The patch of the target that this binder covers is a mixed one. Part of it is greasy and aromatic, built from tryptophan, tyrosine, methionine and proline. Beside that lies a charged stretch of arginine, glutamate and lysine, and beyond it a loop and strand rich in glycine. The target is the catalytic subunit of molybdopterin synthase from Ectothiorhodospira, an enzyme that helps build the molybdenum cofactor. The binder is a small protein of 63 residues.

Target sequence: MTVVLHSDPLEPFSLVSEHERGLAPGSFGACALFVGTMRDFNDGEIVTGMTLEHYPGMTERELALIEDDARTRWPIQDSLIGHRVGRIEPGQPIVVVAAWSAHRQAAFEACQFLMEALKERAPLWKQEALEDGGRRWVSPSPNPSHQGGEGL

Starting binder sequence: GLLMYDFIVHYKEDGRKQEAPLRVYGESLEEMVEYLKVFLREKLGLSEKEVEEIVEEFLEAVR

A model of the two together, with the target as the first chain:
Amino acid sequence: MTVVLHSDPLEPFSLVSEHERGLAPGSFGACALFVGTMRDFNDGEIVTGMTLEHYPGMTERELALIEDDARTRWPIQDSLIGHRVGRIEPGQPIVVVAAWSAHRQAAFEACQFLMEALKERAPLWKQEALEDGGRRWVSPSPNPSHQGGEGL
Amino acid sequence: GLLMYDFIVHYKEDGRKQEAPLRVYGESLEEMVEYLKVFLREKLGLSEKEVEEIVEEFLEAVR
Repeated sequence: MTVVLHSDPLEPFSLVSEHERGLAPGSFGACALFVGTMRDFNDGEIVTGMTLEHYPGMTERELALIEDDARTRWPIQDSLIGHRVGRIEPGQPIVVVAAWSAHRQAAFEACQFLMEALKERAPLWKQEALEDGGRRWVSPSPNPSHQGGEGL
Repeated sequence: GLLMYDFIVHYKEDGRKQEAPLRVYGESLEEMVEYLKVFLREKLGLSEKEVEEIVEEFLEAVR
């Protein structure tokens, strides 16, 4: 179980690959992963950047509880959450989530749970920068898995 | 896990009314209030008077 908040640009596939290298060979049969990237639009407006802030200690604690929840529900070998904080530009990765399991069903389901729970429960403050120089604080996502402008 | 409460902060910036939607987190009401205060001070830069007023609004809302 690994939760990392990154103030530098994420390298999602390197993070997943490096983490997997530390697992016992043959101990898993599947890895499911999700990479969320920043889009250049939201709610019909062009988004030129965003800043993600976190509440130190509280965010990490909640992400760890989310991973513990996944382990109680699915027989996963391990999981990974890497999340960007600070200033993010369009096209840059925001988050990577991965789950390793003996079989693909558990890997997919745990990965989806981790992503949905992260989006709902992680204490993060988000401010978007708009093309006209304006800024706005983004509403929490009250309805997880709705398609929309959020991207996560 | 954490308790959560969705709250819209209404404040003024450069004489203009602004809104900041926020999910307030904490293991207790006291921690939720501290979470809100940090946001108001550190991210919105509000005066202590404004912070106190908004915290009172939050406490009324969660009752």

All structures and outcomes here come from computation; nothing was measured in the laboratory, so real binding remains unknown.

In the starting model, the binder meets the target through its N-terminal loop, its two strands and the first helix. Each design below changes the running best, which at first is the starting binder.

## Design 1: Lys43Arg

What happens when Lys43, on the binder's helix 1, becomes arginine?

Prediction: binding is unchanged, and the starting binder remains the running best. Lys43 packs on target Glu53, Trp125 and Trp137 and forms a salt bridge with Glu53. Arg43 does all of this too, probably because it keeps the positive charge and a long side chain.

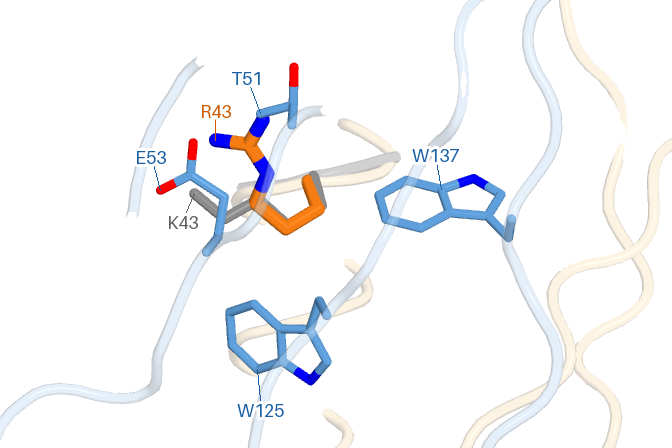
Close-up of Lys43Arg, with the old side chain gray, the new one orange, and target residues Thr51, Glu53, Trp125 and Trp137 blue. These views use one predicted model apiece and draw its polar contacts as dashes; the text goes by what most predictions agree on, which may be fewer bonds.

## Design 2: Gly1Met + Tyr25Val + Tyr35Met

How does the binder fare with a new first residue and two tyrosines replaced, one on strand 2 and one on helix 1?

Prediction: this design underperforms the running best in silico and is not carried forward. Tyr25 packs on target Arg121, Ala122 and Pro123 and hydrogen-bonds to the backbone of Ala122. Tyr35 packs on Tyr55, Met58, Pro123 and Trp125, with a hydrogen bond to Trp125. Valine and methionine cannot make such side-chain hydrogen bonds, a plausible part of the loss. The new complex is not modelled reliably, though, so the three replacements cannot be separated.

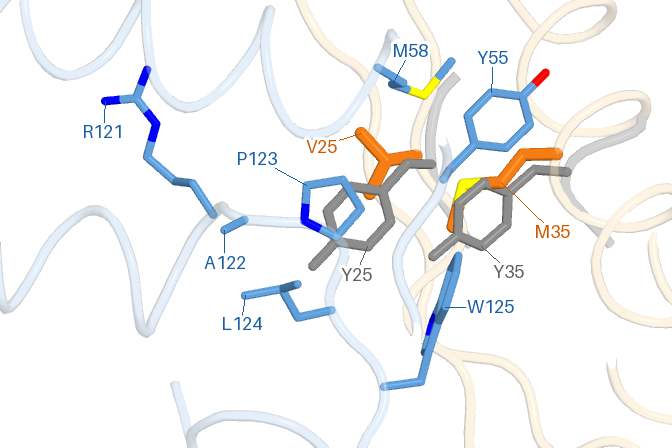
Close-up of Tyr25Val and Tyr35Met, with target residues Tyr55, Met58, Arg121, Ala122, Pro123, Leu124 and Trp125.

## Design 3: Leu2Ala

Does trimming Leu2, in the N-terminal loop, to alanine matter?

Prediction: the replacement is harmless, and the running best stays as it is. Leu2 packs on target Met58 and Glu62, whereas the smaller Ala2 keeps only a slight contact with Glu62. The lost packing seems to count for little in this version of the binder.

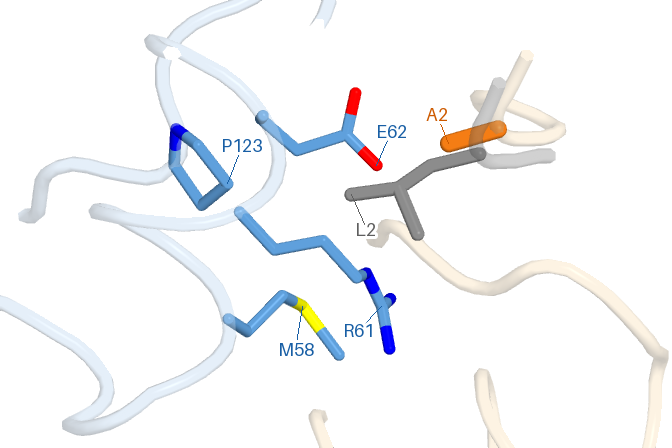
Close-up of Leu2Ala, with target residues Met58, Arg61, Glu62 and Pro123.

## Design 4: Arg23Met + Lys43Arg

Lys43Arg returns, now joined by a charge-removing replacement on strand 2. What does the pair do?

Prediction: predicted binding is again unchanged, and the starting binder is kept. Arg23 hydrogen-bonds to the backbone of target Glu120 and packs on Pro140; Met23 has no lasting contact. Tyr25 also loses its packing on Ala122, while Arg43 keeps the contacts of Lys43. The contacts alone would suggest a loss, so they do not explain this result.

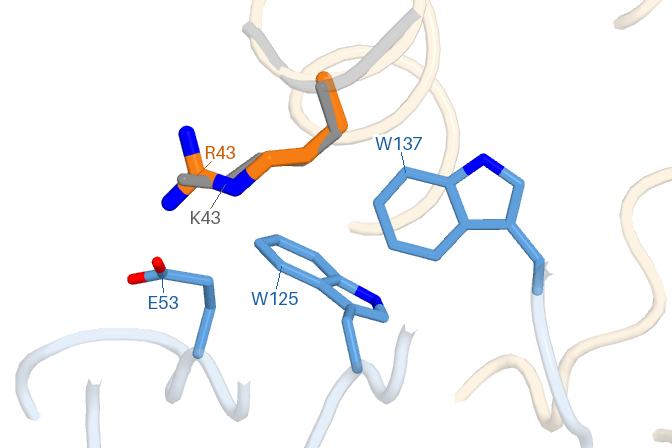
Close-up of Lys43Arg, with target residues Glu53, Trp125 and Trp137.

## Design 5: Tyr25Arg + Val38Pro + Lys43Arg

What if Tyr25 becomes arginine while Val38, on helix 1, becomes proline, alongside Lys43Arg?

Prediction: the modelled interaction gets weaker, so the running best does not change. Tyr25 loses its established place against target Arg121, Ala122 and Pro123, and Val38 its packing on Tyr55. Proline tends to disrupt helices, which may contribute. No reliable arrangement is predicted for the new side chains, so blame cannot be assigned.

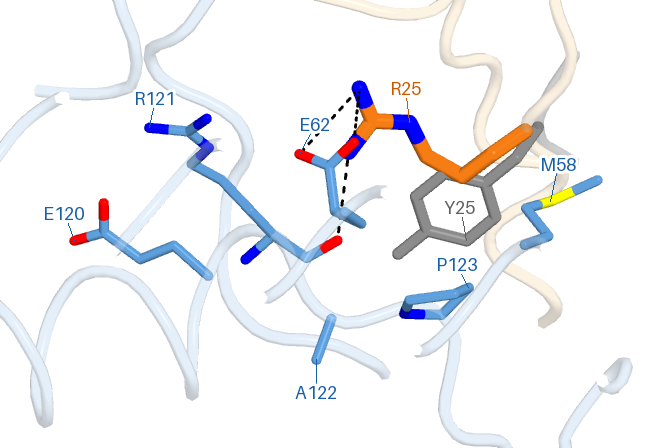
Close-up of Tyr25Arg, with target residues Met58, Glu62, Glu120, Arg121, Ala122 and Pro123.

## Design 6: Glu31Ile + Lys43Arg

Can Glu31, on helix 1, give way to isoleucine when Lys43Arg is also present?

Prediction: the pair is predicted to be harmful and is set aside. Glu31 packs on target Met58 and forms a salt bridge with Arg61, which uncharged isoleucine cannot do. Since Lys43Arg alone leaves the prediction unchanged, suspicion falls on Glu31Ile. The new contacts are too uncertain to confirm it.

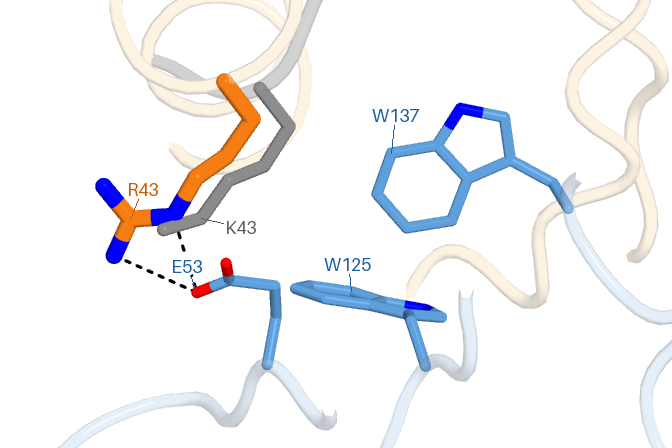
Close-up of Lys43Arg, with target residues Glu53, Trp125 and Trp137.

## Design 7: Arg23Asn + Tyr25Ile + Lys43Met

Two strand 2 residues and one on helix 1 change together. What follows?

Prediction: this design underperforms in silico, and the starting binder still leads. Asn23 keeps the packing on target Pro140 but not the hydrogen bond to the backbone of Glu120. Ile25 keeps only Pro123. Met43 still packs on Glu53, Trp125 and Trp137, but without a charge it has no salt bridge. Leu2 also loses Met58. Fewer polar links may explain the result, with no single replacement identified as the cause.

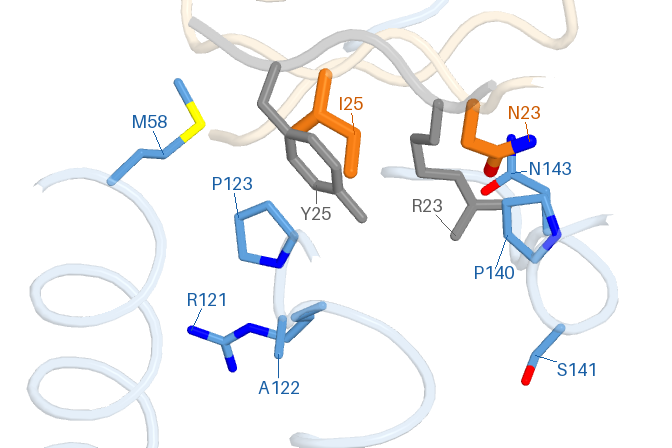
Close-up of Arg23Asn and Tyr25Ile, with target residues Met58, Arg121, Ala122, Pro123, Pro140, Ser141 and Asn143.

## Design 8: Leu2Ile + Arg23Lys

How do two conservative replacements fare, one in the N-terminal loop and one on strand 2?

Prediction: predicted binding is improved, and this design becomes the running best. Ile2 packs on target Met58 and Glu62, just as Leu2 did. Lys23 gives up the hydrogen bond to the backbone of Glu120 and the packing on Pro140, and packs on Ser141 instead. Met4 loses its packing on Arg121. The listed contacts do not account for the gain.

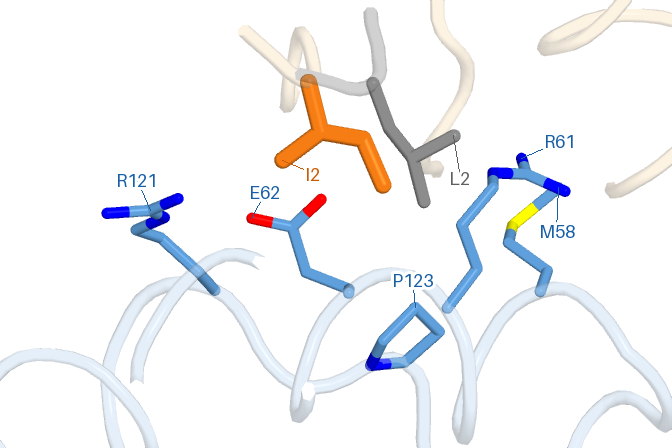
Close-up of Leu2Ile, with target residues Met58, Arg61, Glu62, Arg121 and Pro123.

## Design 9: Met4Lys + Lys23Met

A positive charge appears on strand 1 as another leaves strand 2. Is the exchange worthwhile?

Prediction: the modelled interaction gets weaker, and the running best from Design 8 is retained. Met4 has no lasting contact there, while Lys4 gains a hydrogen bond to the backbone of target Glu120. Met23, for its part, loses the packing on Ser141. One contact is gained and one lost, which does not settle why the pair does worse.

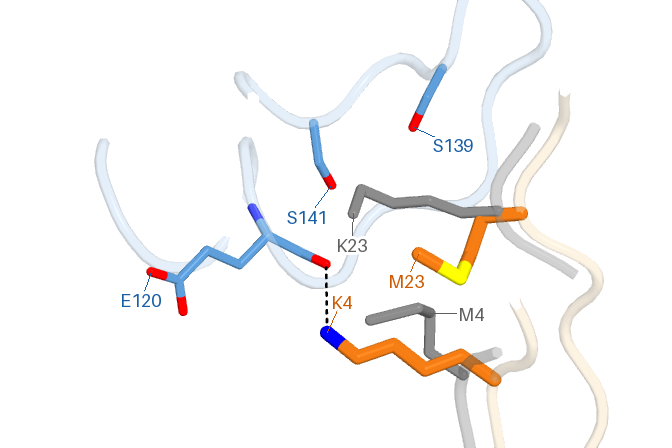
Close-up of Met4Lys and Lys23Met, with target residues Glu120, Ser139 and Ser141.

## Design 10: Glu27Tyr

What does a large aromatic residue do in place of Glu27, in the loop before helix 1?

Prediction: this design strongly outperforms the running best in silico and replaces it. Glu27 forms a salt bridge with target Arg61. Tyr27 gives that up, but packs on Arg61 and Leu65 and hydrogen-bonds to Glu62. A broad ring with a polar hydroxyl probably suits this mixed spot. Nearby, Ile2 gains Pro123 and Met4 gains Glu120 and Arg121, though Glu31 loses its packing on Met58.

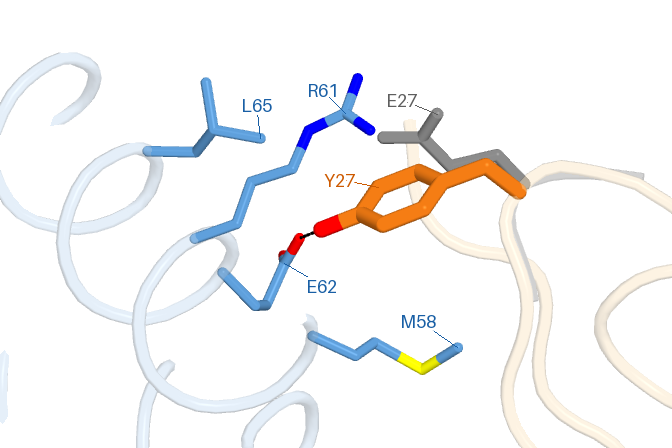
Close-up of Glu27Tyr, with target residues Met58, Arg61, Glu62 and Leu65.

## Design 11: Tyr27Asn

Is a small polar side chain enough at position 27?

Prediction: predicted binding is greatly reduced, and Tyr27 stays in the running best. Asn27 makes no lasting contact, losing target Arg61, Leu65 and Glu62 together, and Ile2 loses Pro123. Asparagine is probably too small to replace the tyrosine, and here the replacement stands alone.

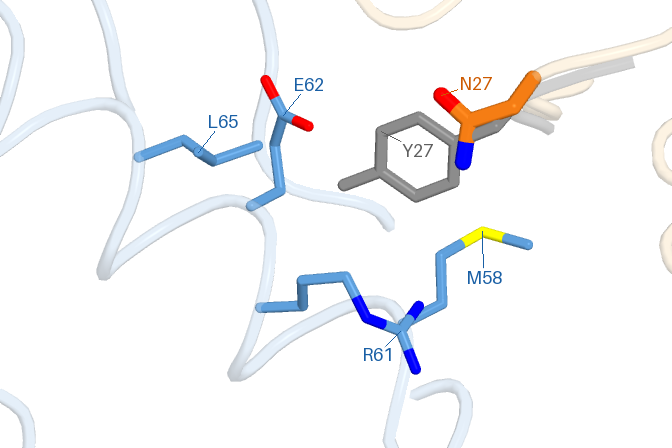
Close-up of Tyr27Asn, with target residues Met58, Arg61, Glu62 and Leu65.

## Design 12: Tyr25Lys + Tyr27Lys + Glu34Asp

Lysine replaces two tyrosines, and Glu34 on helix 1 is shortened. What is the result?

Prediction: the combination is predicted to be very harmful, so it is not carried forward. Lys25 keeps its packing on target Arg121, Ala122 and Pro123 and its hydrogen bonds to the local backbone. Lys27 still packs on Arg61, but loses Leu65 and Glu62 and puts two positive charges close together, a likely drawback. Asp34 touches Tyr55 only slightly, as Glu34 did. Glu31 regains Met58 and its salt bridge with Arg61, without rescuing the prediction.

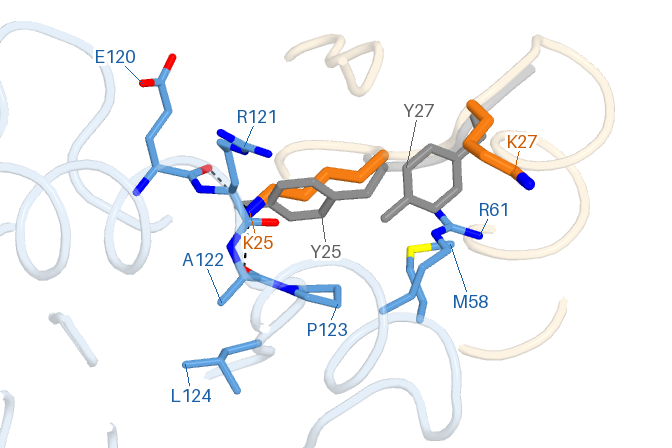
Close-up of Tyr25Lys and Tyr27Lys, with target residues Met58, Arg61, Glu120, Arg121, Ala122, Pro123 and Leu124.

## Design 13: Tyr27Arg + Phe39Met

Would arginine serve at position 27, with Phe39 on helix 1 becoming methionine?

Prediction: this design falls far below the running best in silico, which is unchanged. Arg27 forms a salt bridge with target Glu62 but sits close to the like-charged Arg61, a probable cost. Met39 keeps Trp125 and loses Trp137. The whole binder also shifts in the model, and Ile2 loses Arg121 and Pro123, so the two replacements cannot be judged separately.

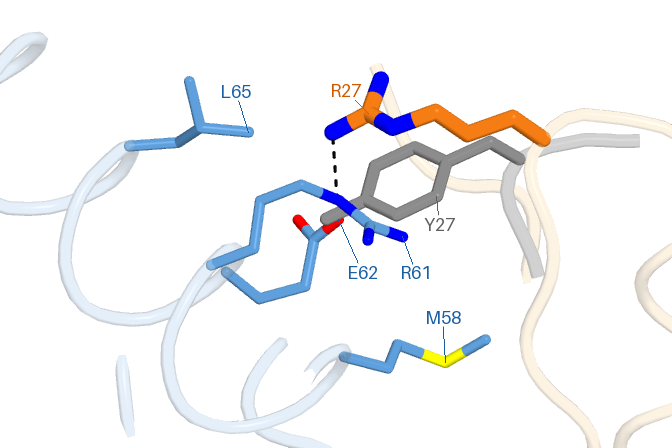
Close-up of Tyr27Arg, with target residues Met58, Arg61, Glu62 and Leu65.

## Design 14: Tyr25Val + Lys43Pro + Glu53Lys

This design changes strand 2, helix 1 and the binder's own Glu53, on helix 2. How does it compare?

Prediction: predicted binding is greatly reduced, and the running best holds. Val25 keeps only target Pro123, losing Arg121, Ala122 and the hydrogen bonds to the backbone of Glu120 and Ala122. Pro43 still packs on the target's Glu53, Trp125 and Trp137, but has no charge for a salt bridge. The binder's residue 53 has no lasting contact before or after. Lost polar links probably matter, though their shares are unknown.

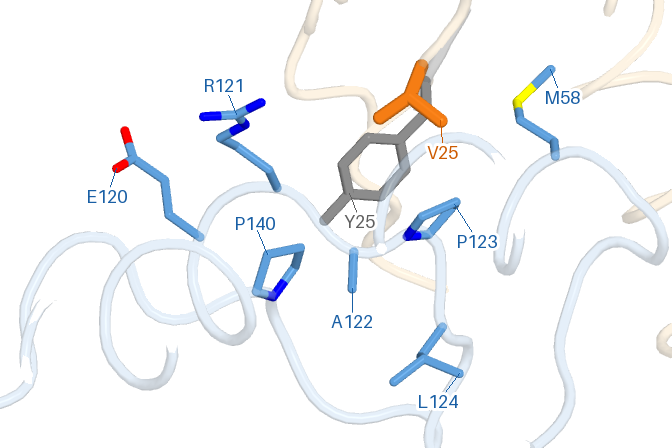
Close-up of Tyr25Val, with target residues Met58, Glu120, Arg121, Ala122, Pro123, Leu124 and Pro140.

## Design 15: Ile2Tyr + Leu22Trp + Lys23Thr

What if two aromatic residues enter, at the N-terminal loop and on strand 2, while Lys23 becomes threonine?

Prediction: the modelled interaction gets much weaker, and this design is dropped. Ile2 packs on target Met58, Glu62, Arg121 and Pro123, while Leu22 and Lys23 make only slight contacts. The larger rings may fit poorly, but the new complex is not modelled with confidence, so the cause stays open.

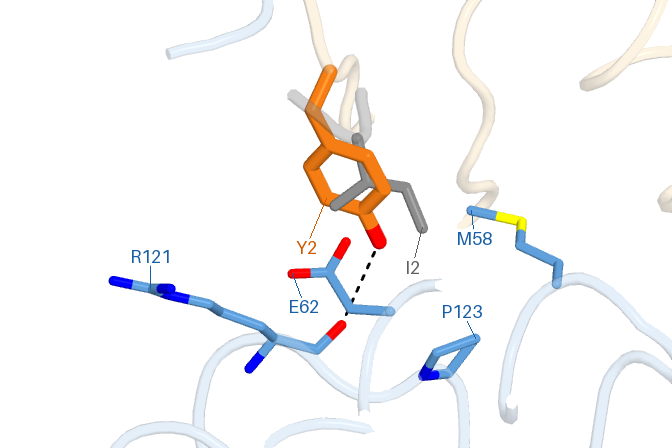
Close-up of Ile2Tyr, with target residues Met58, Glu62, Arg121 and Pro123.

## Design 16: Met4Arg + Leu22Ile + Lys23Arg

Arginine enters at two strand positions, with Leu22 becoming isoleucine between them in sequence. Where does this land?

Prediction: predicted binding is improved, and this design becomes the running best. Arg4 keeps the packing on target Glu120 and Arg121 and adds salt bridges with Glu120 and Glu150, despite the like charge of Arg121. Arg23 forms a salt bridge with Glu120, hydrogen-bonds to its backbone and packs on Pro140. Ile22 touches the target only slightly. Leu3 gains Gly151 and Leu152, and Tyr5 gains Gly148. Pairing positive arginines with negative glutamates probably helps, but the three replacements are not separated.

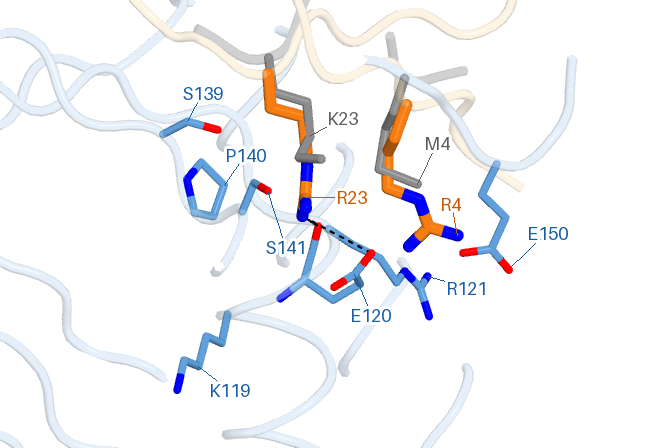
Close-up of Met4Arg and Lys23Arg, with target residues Lys119, Glu120, Arg121, Ser139, Pro140, Ser141 and Glu150.

## The final design

With no further designs to compare, Design 16 is the overall best, predicted to be far better than the starting binder. It differs from the start by Leu2Ile, Met4Arg, Leu22Ile and Glu27Tyr; position 23 is arginine again.

Final binder sequence: GILRYDFIVHYKEDGRKQEAPIRVYGYSLEEMVEYLKVFLREKLGLSEKEVEEIVEEFLEAVR

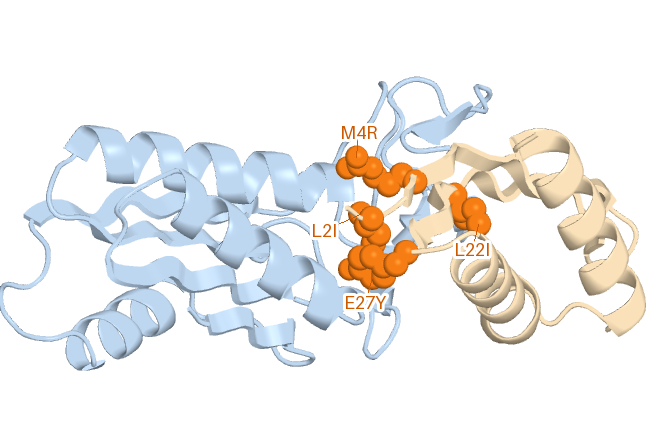
The whole final complex, with the target pale blue, the binder pale orange, and the side chains that differ from the start shown as orange spheres.

## What this target wants from a binder

The clearest lesson is at position 27. The predictions favor tyrosine, which reaches target Arg61, Glu62 and Leu65 at once. Glutamate and asparagine do worse in single comparisons, and lysine and arginine do worse within combinations.

On helix 1, the predictions favor a positive charge at position 43, beside target Glu53 and the two tryptophans; lysine and arginine look interchangeable. Keeping Tyr35, Val38 and Phe39 against the aromatic patch, and Glu31 near Arg61, is also favored, though each was changed only in company.

On strand 2, Tyr25 is worth keeping: every design that replaces it scores worse in prediction, always alongside other changes. Position 23 is more tolerant. Arginine and lysine both appear in improved designs, and methionine is harmless in one pair but part of a weaker one in another.

Near the N-terminus, isoleucine at position 2 and arginine at position 4, facing Glu120 and Glu150, belong to improved combinations, so their separate worth is unproven. What the predictions advise against is a positive charge at position 27 beside Arg61, a small side chain there, and the loss of Tyr25.